Designing a minibinder against CASP8 and FADD-like apoptosis regulator

The target, CASP8 and FADD-like apoptosis regulator from Neognathae: MTKCQVPAVLIHQIEEELDKEEDEMMVFLCRDLAPDLATAGLKELLVALNERDKLSLLGLSELLYRVKRYDLLRRILKTEKTTVEANLTRNPRLVPDYRVLMVEINENLEKEEVSSLVFLLRDFAPRMKMAKDKSFLRLVIELEKLNLVAPNQLDLIENCFRNIHRIDLIKKIEKYKQEGKILLHCLVLIVRVRCSLTKDKATSQSICMLQRIGLFKQVLYHSVFLFVFLFNFQLSYPPFVLSLCM

The starting minibinder, 72 residues: SDEYPGESEEEKKDRRELKESMYKFFPLVASKQGVAIANYLKEQFEKMYKKKPVLELAKIAQPIVIRFILLN

Here is the predicted structure of the unmutated complex.
């Protein structure tokens, strides 16, 4: 009862109001939150996230905002587009930027352009199972399964967009990449400073490996335990800890 | 004014670079996790910046940046 659960009636009302394309977008936006539920429908997915304490009213409002159902924000969640926009700058986000990027691209592609992408990808993914009317988001999921597309691996898609003359979509991808470059530079610099001042040979080798392979996420796996401990213990924000339960 | 007593020239350079990187980092925190969290982290960094050697600043900053990357 102290859990920050979303009432089931709200999930039901929203699912009833979404069309098939909007359902697909919302399922895609949530993909990283429950990878084990890749085949679930939207209702089952939202219920599962709610039971796992991964869904809050803020998170649900974020999902509706991302599929542009501002009418449902007002009618069902009793909030406004502008309030949700403000909350997105003030609170932790439910949806990764990578997923937001792909939904934005999906909204900007015509059916003929998606067909062209499928054709262009025949040489790279000949075993890819593609229905004639497959959406861009379903295409992205298949490419992810084949390890051809990832949050840090978008060159294949950029090349496809170049071939269909969608430079505007390439620019969206490059903006997304710029934020990743800032974070990587920040992390590499921090580790370099610690390495040079401690004269630790193992730390120096780790920096060199990160710079050579560009895979800072592997370093993060080894630090995840310390990271969770420090944030839960040293850097907790008492008002924000309560809101994060949402 | 960006110096900590007794630091070498290498440490002074590292201190400047760390400050510059963290100031690029805090706007990303504001964008993704909210202005209140970003301002809190920035204020804590600024308080510690003049009171701690650069190695200690780096040790404090690392888990903050790592958590942000993992959550976003």
């Amino acid at each position: 009862m102290t859990k920050c659960q979303v009432p089931a009636v709200l999930i039901h009302q929203i699912e009833e109001e979404l069309d098939k394309e909007e359902d697909e977008m919302m399922v895609f936006l949530c993909r990283d939150l429950a990878p084990d539920l890749a085949t679930a429908g939207l209702k089952e997915l939202l219920v599962a996230l709610n039971e796992r304490d991964k869904l809050s009213l803020l998170g649900l409002s974020e999902l509706l905002y991302r599929v542009k159902r501002y009418d449902l924000l007002r009618r069902i969640l009793k909030t406004e587009k502008t309030t949700v926009e403000a909350n997105l700058t003030r609170n932790p986000r439910l949806v990764p930027d990578y997923r937001v990027l792909m939904v934005e691209i999906n909204e900007n592609l015509e059916k003929e352009e998606v067909s062209s992408l499928v054709f262009l990808l025949r040489d790279f993914a000949p075993r890819m199972k593609m229905a004639k009317d497959k959406s861009f988001l379903r295409l992205v999921i298949e490419l992810e399964k084949l390890n051809l597309v990832a949050p840090n691996q978008l060159d294949l898609i950029e090349n496809c967009f170049r071939n269909i003359h969608r430079i505007d979509l390439i620019k969206k991808i490059e903006k997304y990449k710029q934020e990743g470059k800032i974070l990587l530079h920040c992390l590499v610099l921090i580790v370099r400073v610690r390495c040079s001042l401690t004269k630790d040979k193992a730390t120096s080798q780790s920096i060199c490996m990160l710079q050579r392979i560009g895979l800072f996420k592997q370093v993060l796996y080894h630090s995840v335990f310390l990271f969770v401990f420090l944030f839960n213990f040293q850097l907790s924000y008492p008002p924000f800890v309560l809101s994060l339960c949402m | 004014s960006d110096e900590y007593p007794g630091e070498s020239e290498e440490e002074k350079k590292d201190r400047r670079e760390l400050k510059e990187s963290m100031y690029k980092f805090f706007p990303l925190v504001a964008s993704k996790q909210g202005v209140a969290i970003a301002n809190y982290l920035k204020e804590q960094f600024e308080k510690m910046y003049k009171k701690k050697p650069v190695l200690e600043l780096a040790k404090i900053a690392q888990p903050i940046v790592i958590r942000f990357i993992l959550l976003n």

All structures and changes in binding were predicted by computation, and none was confirmed by measurement.

1. The first trial made the substitution A61Q in helix 3 of the binder, where Ala61 rested against the target's Ile190. With glutamine there, the starting sequence was predicted to be the better binder, so it remained the working design. The variant could not be placed reliably on the target, leaving its contacts unknown. A polar amide may have been a poor neighbour for isoleucine, which offers it no side-chain hydrogen bond.

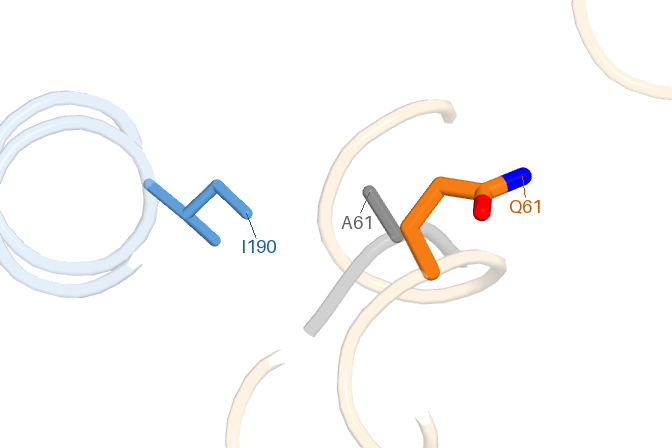
A61Q overlaid on the earlier design's pose beside target Ile190, with the old side chain in gray, the new one in orange and the target in blue. Here and below, any dashes link polar atoms that lie close in one sampled model; the text follows the consensus of the predictions, so the two can differ.

2. A36V in helix 2 was paired with R67Y in helix 3. Neither original residue had a steady contact with the target. Set against the working design, the variant was predicted to bind less well, and both substitutions were dropped. No dependable bound structure emerged. The contacts did not explain the loss, and it could not be assigned to either change alone.

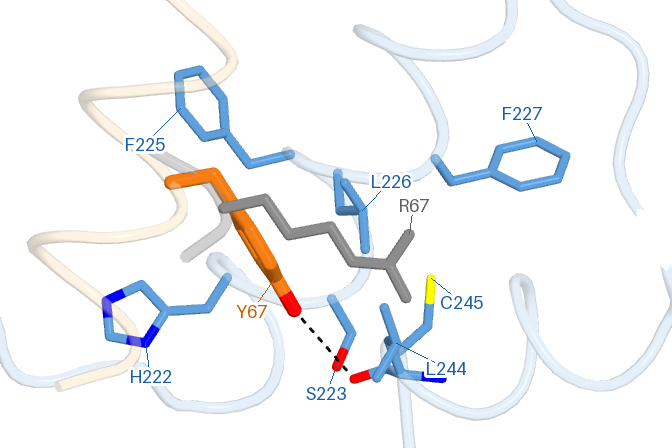
R67Y with target residues His222, Ser223, Phe225, Leu226, Phe227, Leu244 and Cys245.

3. D14E lengthened an acidic side chain in helix 1, where Asp14 lay against the target's Val193. The predicted effect on binding was a loss, and aspartate stayed. The variant's position on the target was uncertain. Since the charge was unchanged, the cost probably came from the added methylene group, which alters both the reach of the carboxylate and the flexibility of the side chain.

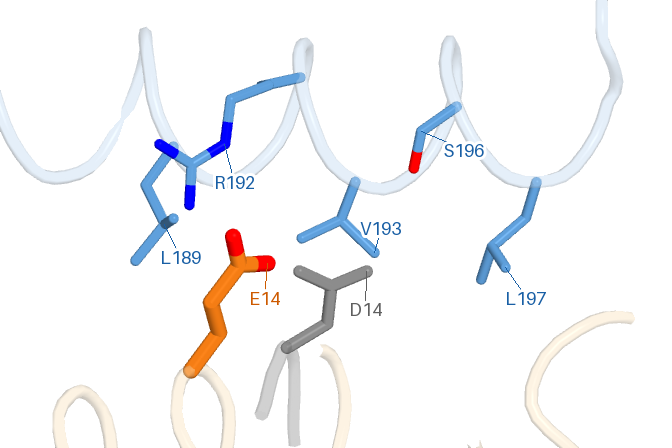
D14E overlaid on the earlier design's pose, with target Leu189, Arg192, Val193, Ser196 and Leu197.

4. A58I put a larger, branched side chain into helix 3, where Ala58 sat against the target's Val193 and Arg194. The takeaway was that modelled binding deteriorated, so alanine was retained. No trustworthy contacts could be read for the variant. Alanine lets a helix approach its partner closely, and isoleucine may have needed more room than this spot allowed, even with a hydrophobic valine opposite it.

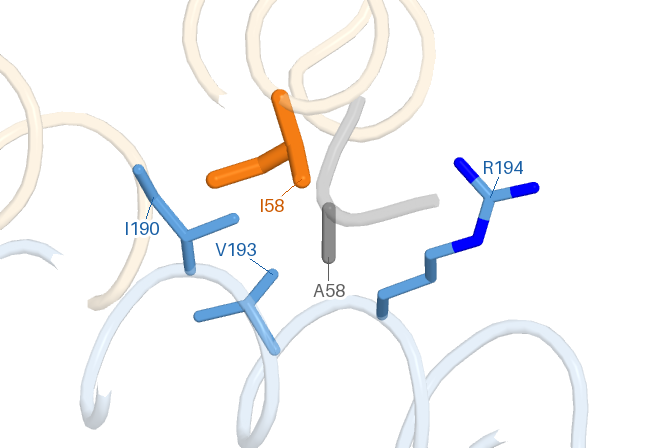
A58I with target Ile190, Val193 and Arg194.

5. E17Y and M22A changed helix 1 together. Glu17 packed against the target's Leu189 and formed a salt bridge with its Arg192, while Met22 only grazed its Cys186. With this pair included, the binder was expected to underperform the working design, and neither was kept. Its bound arrangement was unresolved. Tyrosine removed the charge needed for the salt bridge and alanine removed hydrophobic bulk, so either could have contributed.

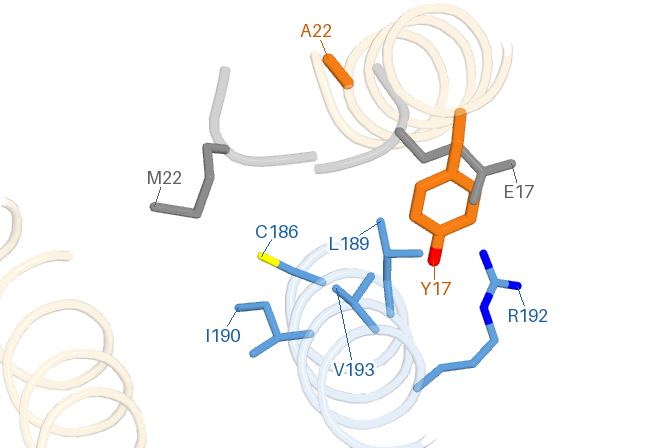
E17Y and M22A overlaid on the earlier design's pose, with target Cys186, Leu189, Ile190, Arg192 and Val193.

6. K32W in helix 1 came with R67L in helix 3. Lys32 formed salt bridges with the target's Asp97 and Glu179 and packed against the former, though it also lay near the like charge of the target's Arg93. Arg67 had no consistent partner on the target. Had these substitutions gone ahead, predicted binding would have been weaker, so the working design stood. The variant had no reliable placement. Losing a positive charge beside acidic target residues was a plausible cause, but the binder's Arg67 had also been replaced in the unfavourable trial 2 and might have mattered too.

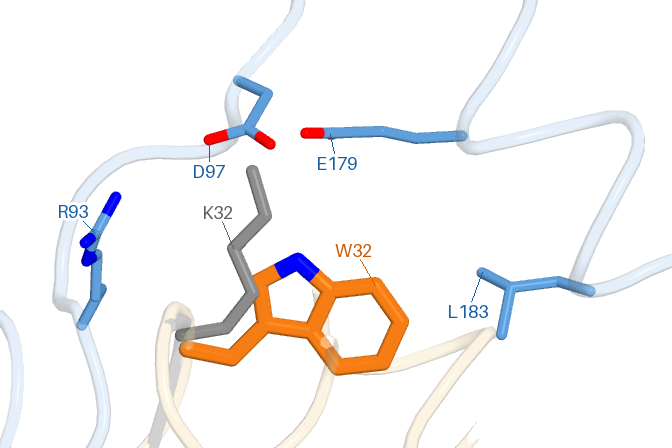
K32W overlaid on the earlier design's pose, with target Arg93, Asp97, Glu179 and Leu183.

7. S31W replaced a small helix 1 residue whose backbone formed a hydrogen bond to the target's Arg93. Compared with the working design, the variant's computed binding was inferior, and serine stayed. Where the tryptophan sat could not be established. A backbone hydrogen bond needs no particular side chain, but it does need a close approach, which the large indole ring may have obstructed.

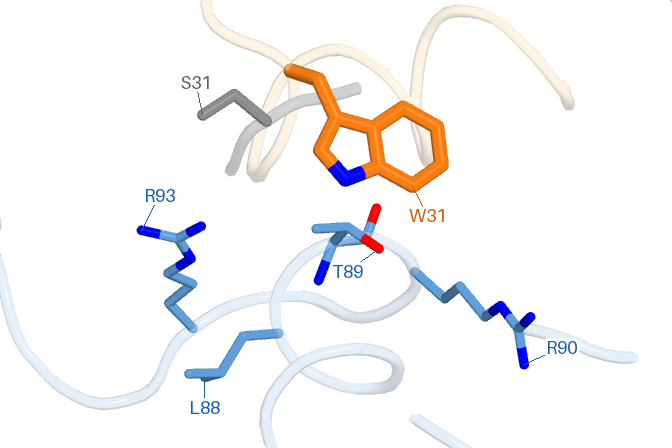
S31W overlaid on the earlier design's pose, with target Leu88, Thr89, Arg90 and Arg93.

8. A36E added a negative charge to helix 2, where Ala36 made no lasting contact with the target. The predicted binding call was a gain, and A36E entered the working design. Glu36 made no steady target contact either, but elsewhere the binder's Asp14 gained a salt bridge with the target's Arg192. Any benefit was presumably indirect, perhaps through the binder's fold or overall charge. The contacts did not show how the two sites were linked.

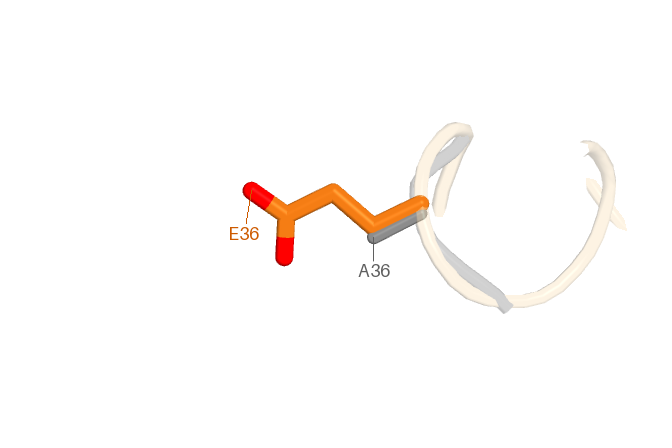
A36E with the old binder overlaid on the new pose and no target residue near enough to be drawn.

9. L28K in helix 1 was combined with I69V in helix 3. Leu28 lay against the target's Glu179, Ile182 and Leu183, and Ile69 against its Leu183 and Leu187. Here predicted binding deteriorated sharply, and the pair was discarded. No convincing complex was obtained. Both substitutions probably weakened the hydrophobic cover over the target's Leu183, one by introducing a charge and the other by shortening a side chain, though their shares could not be separated.

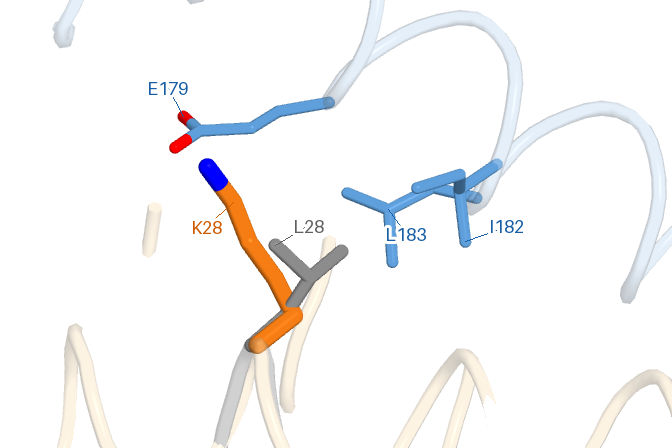
L28K overlaid on the earlier design's pose, with target Glu179, Ile182 and Leu183.

10. D14Y put an aromatic ring in place of the binder's Asp14, which now both touched the target's Val193 and paired with its Arg192. With tyrosine included, the binder was predicted to outbind the working design, and D14Y was carried forward alongside A36E. Tyr14 spread across the target's Arg192, Val193, Ser196 and Leu197 and hydrogen-bonded to Ser196. Elsewhere the binder's Ile60 met the target's Pro238, while its Glu17 lost the salt bridge to Arg192 and its Gln33 left the target's Thr89. Broad packing by the ring apparently outweighed the lost charge pairs, something the glutamate of trial 3 could not offer.

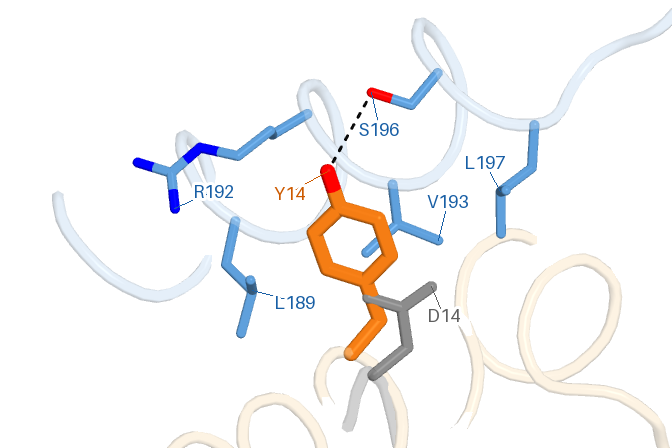
D14Y with target Leu189, Arg192, Val193, Ser196 and Leu197.

11. Y14L and K32L placed two leucines in helix 1. Tyr14 had the packing and hydrogen bond just described, and Lys32 still bridged to the target's Asp97 and Glu179, close to its Arg93. Against a variant with both changes, the working design was predicted to be by far the better binder, and it was retained. The leucines' contacts could not be determined. Leucine supplies neither tyrosine's flat ring and hydroxyl nor lysine's charge, so the damage may have arisen at either site or at both.

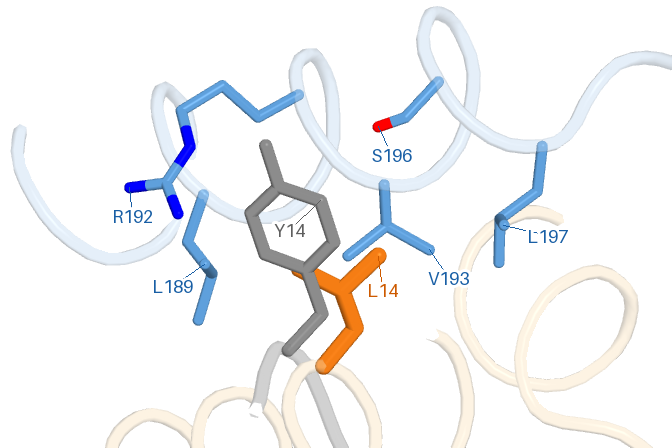
Y14L with target Leu189, Arg192, Val193, Ser196 and Leu197.

12. V65W enlarged a helix 3 residue that nestled against the target's Cys186 and Leu187. Set beside the working design, the variant showed far inferior predicted binding, and valine stayed. It settled into no well-defined position on the target. Both side chains are hydrophobic, so size and shape were the likely problem: tryptophan probably could not fit between closely packed helices.

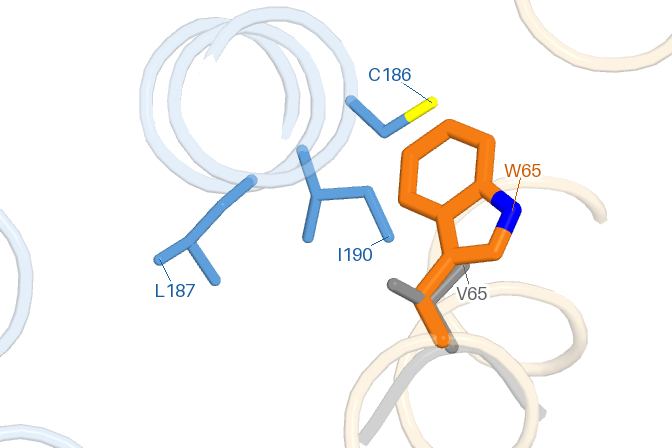
V65W with target Cys186, Leu187 and Ile190.

13. A61F and Q62E altered neighbours in helix 3. Ala61 touched the target's Ile190, while Gln62 packed against its Ile190 and Leu235 and hydrogen-bonded to its Arg194. The computed binding call was a loss, and neither substitution was adopted. Phe61 only brushed Ile190, whereas Glu62 lay against Ile190 and Arg194 and formed a salt bridge with the latter. The binder's Leu18 moved from the target's Leu189 to Ile190, and its Lys32 gained a backbone hydrogen bond to the target's Arg93. Its Tyr40 and Lys59 lost their packing against the target's Leu244 and Arg194, respectively. The new salt bridge seemingly did not repay the rearrangement, though either substitution could have been responsible.

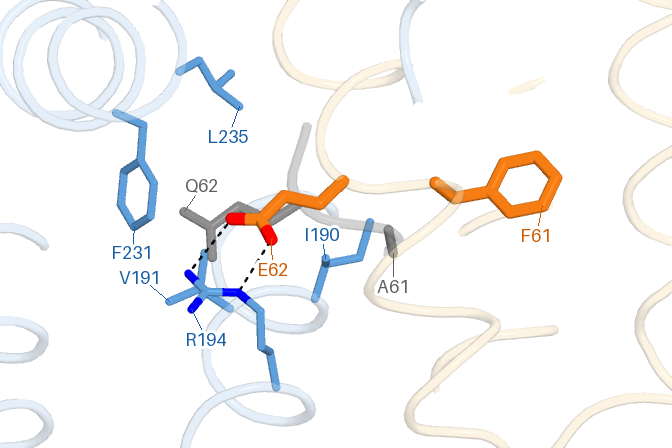
Q62E and A61F with target Ile190, Val191, Arg194, Phe231 and Leu235.

14. A61L was paired with N72W at the binder's C-terminus. Ala61 rested on the target's Ile190, and Asn72 made only glancing contact with its Arg93 and Asp97. The takeaway was that predicted binding improved greatly, and both substitutions joined the working design. Leu61 scarcely reached Ile190, but Trp72 lodged among the target's Pro151, Asn152, Tyr176, Glu179, Gly180 and Leu183. It also formed hydrogen bonds with Tyr176 and a backbone-to-backbone bond with the target's Tyr98, while the binder's Leu71 made a similar backbone bond with Asp97. The binder's Glu10 replaced Tyr14 as hydrogen-bond partner of the target's Ser196, and its Ile60 lost contact with the target's Pro238. The contacts suggested that tryptophan anchored a loosely engaged chain end, but no variant separated its effect from that of A61L.

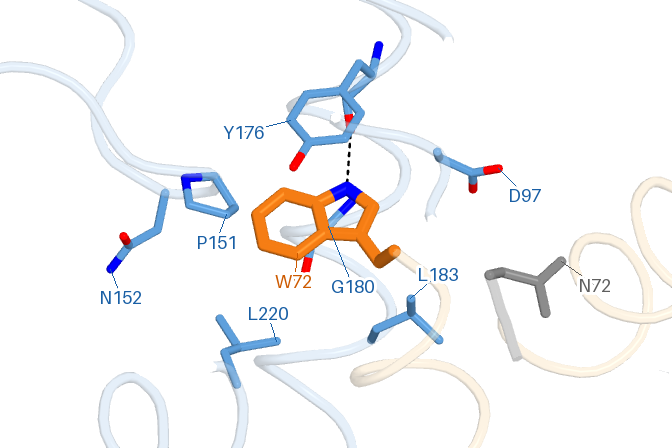
N72W with the old binder overlaid on the new pose, showing target Asp97, Pro151, Asn152, Tyr176, Gly180, Leu183 and Leu220.

15. K59I removed a positive charge from helix 3, where Lys59 leaned on the target's Arg194. With isoleucine included, the binder was expected to track the working design closely in binding, and the substitution was not carried forward. Ile59 also leaned on Arg194, and the hydrogen bond to the target's Ser196 passed from the binder's Glu10 back to Tyr14. The contact at position 59 probably relied on hydrocarbon surface, which both side chains provide.

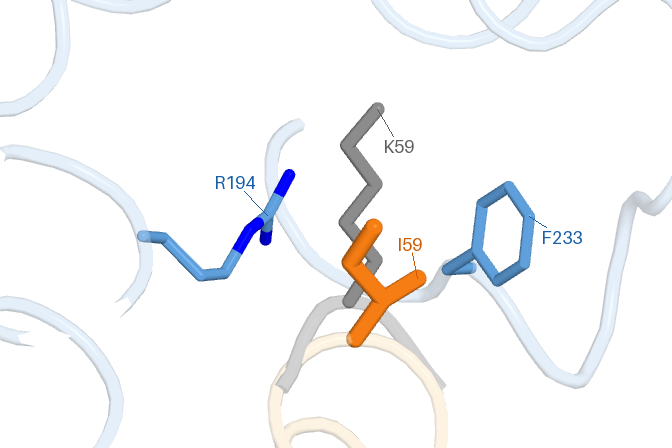
K59I with target Arg194 and Phe233.

16. Q44I in helix 2 accompanied I69S in helix 3. Gln44 only skimmed the target's Phe240, whereas Ile69 packed against its Leu183 and Leu187. Had the pair been accepted, predicted binding would have fallen far below that of the working design, so both were rejected. Ile44 found no steady target contact, and Ser69 kept Leu183 but lost Leu187. The binder shifted, parting its Ser21 from the target's Cys186 and its Phe25 from Leu183. Its Lys32 approached the like-charged target Arg93, its Gln33 regained the target's Thr89, and its Tyr14 took over the Ser196 hydrogen bond from Glu10. A small polar residue on a hydrophobic patch was the likelier cause, in keeping with trial 9, although position 69 was never changed alone.

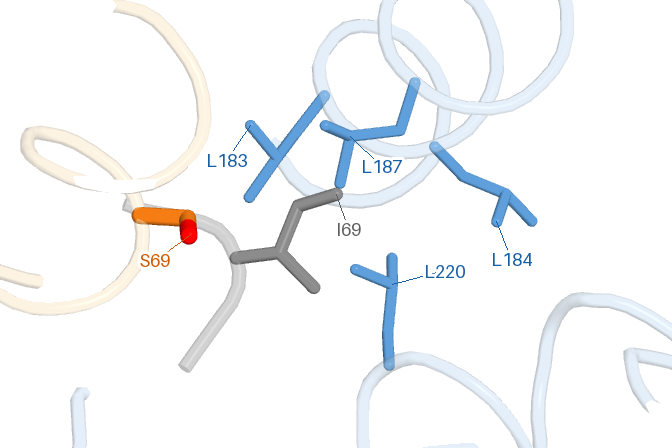
I69S with target Leu183, Leu184, Leu187 and Leu220.

The best design overall carried D14Y, A36E, A61L and N72W. It was predicted to bind far better than the starting design, and its interface was modelled with confidence.

Its sequence: SDEYPGESEEEKKYRRELKESMYKFFPLVASKQGVEIANYLKEQFEKMYKKKPVLELAKILQPIVIRFILLW

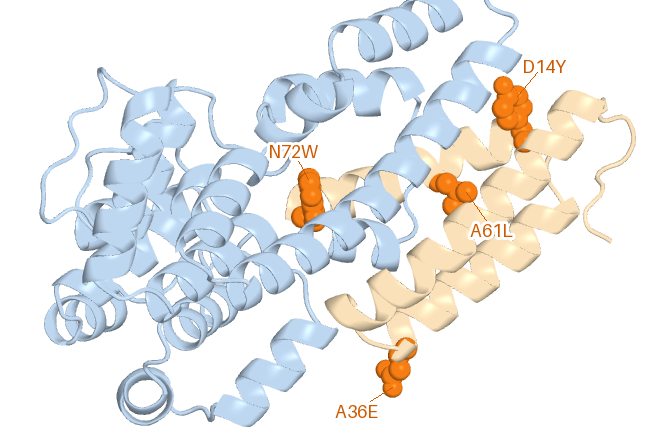
The whole final complex, with the target in pale blue, the binder in pale orange and the side chains that differ from the start as orange spheres.

The predictions favoured a binder whose helices 1 and 3 covered the target's helical stretch from Glu179 to Leu197. Hydrophobic side chains at binder positions 25, 28, 65, 66, 68 and 69 covered the patch around the target's Leu183 and Leu187, while alanine at 58 and valine at 65 fared better than the larger residues tried. Aromatic rings suited the two ends of this stretch: tyrosine at 14, against the target's Arg192, Val193 and Ser196, and tryptophan at 72, beside its Tyr176, although the latter was tested only with leucine at 61. The favoured binder also kept Lys32 opposite the target's Asp97 and Glu179, kept Gln62 bonded to its Arg194, and carried Glu36 for reasons the contacts left open. Position 59 accepted either lysine or isoleucine.

The predictions argued against bulky residues at binder positions 31, 58 and 65, glutamate at 14 and glutamine at 61. With less certainty, because these substitutions came in pairs, they also argued against removing the charges at 17, 32 and 67, putting a charge at 28, or shrinking the hydrophobic side chain at 69.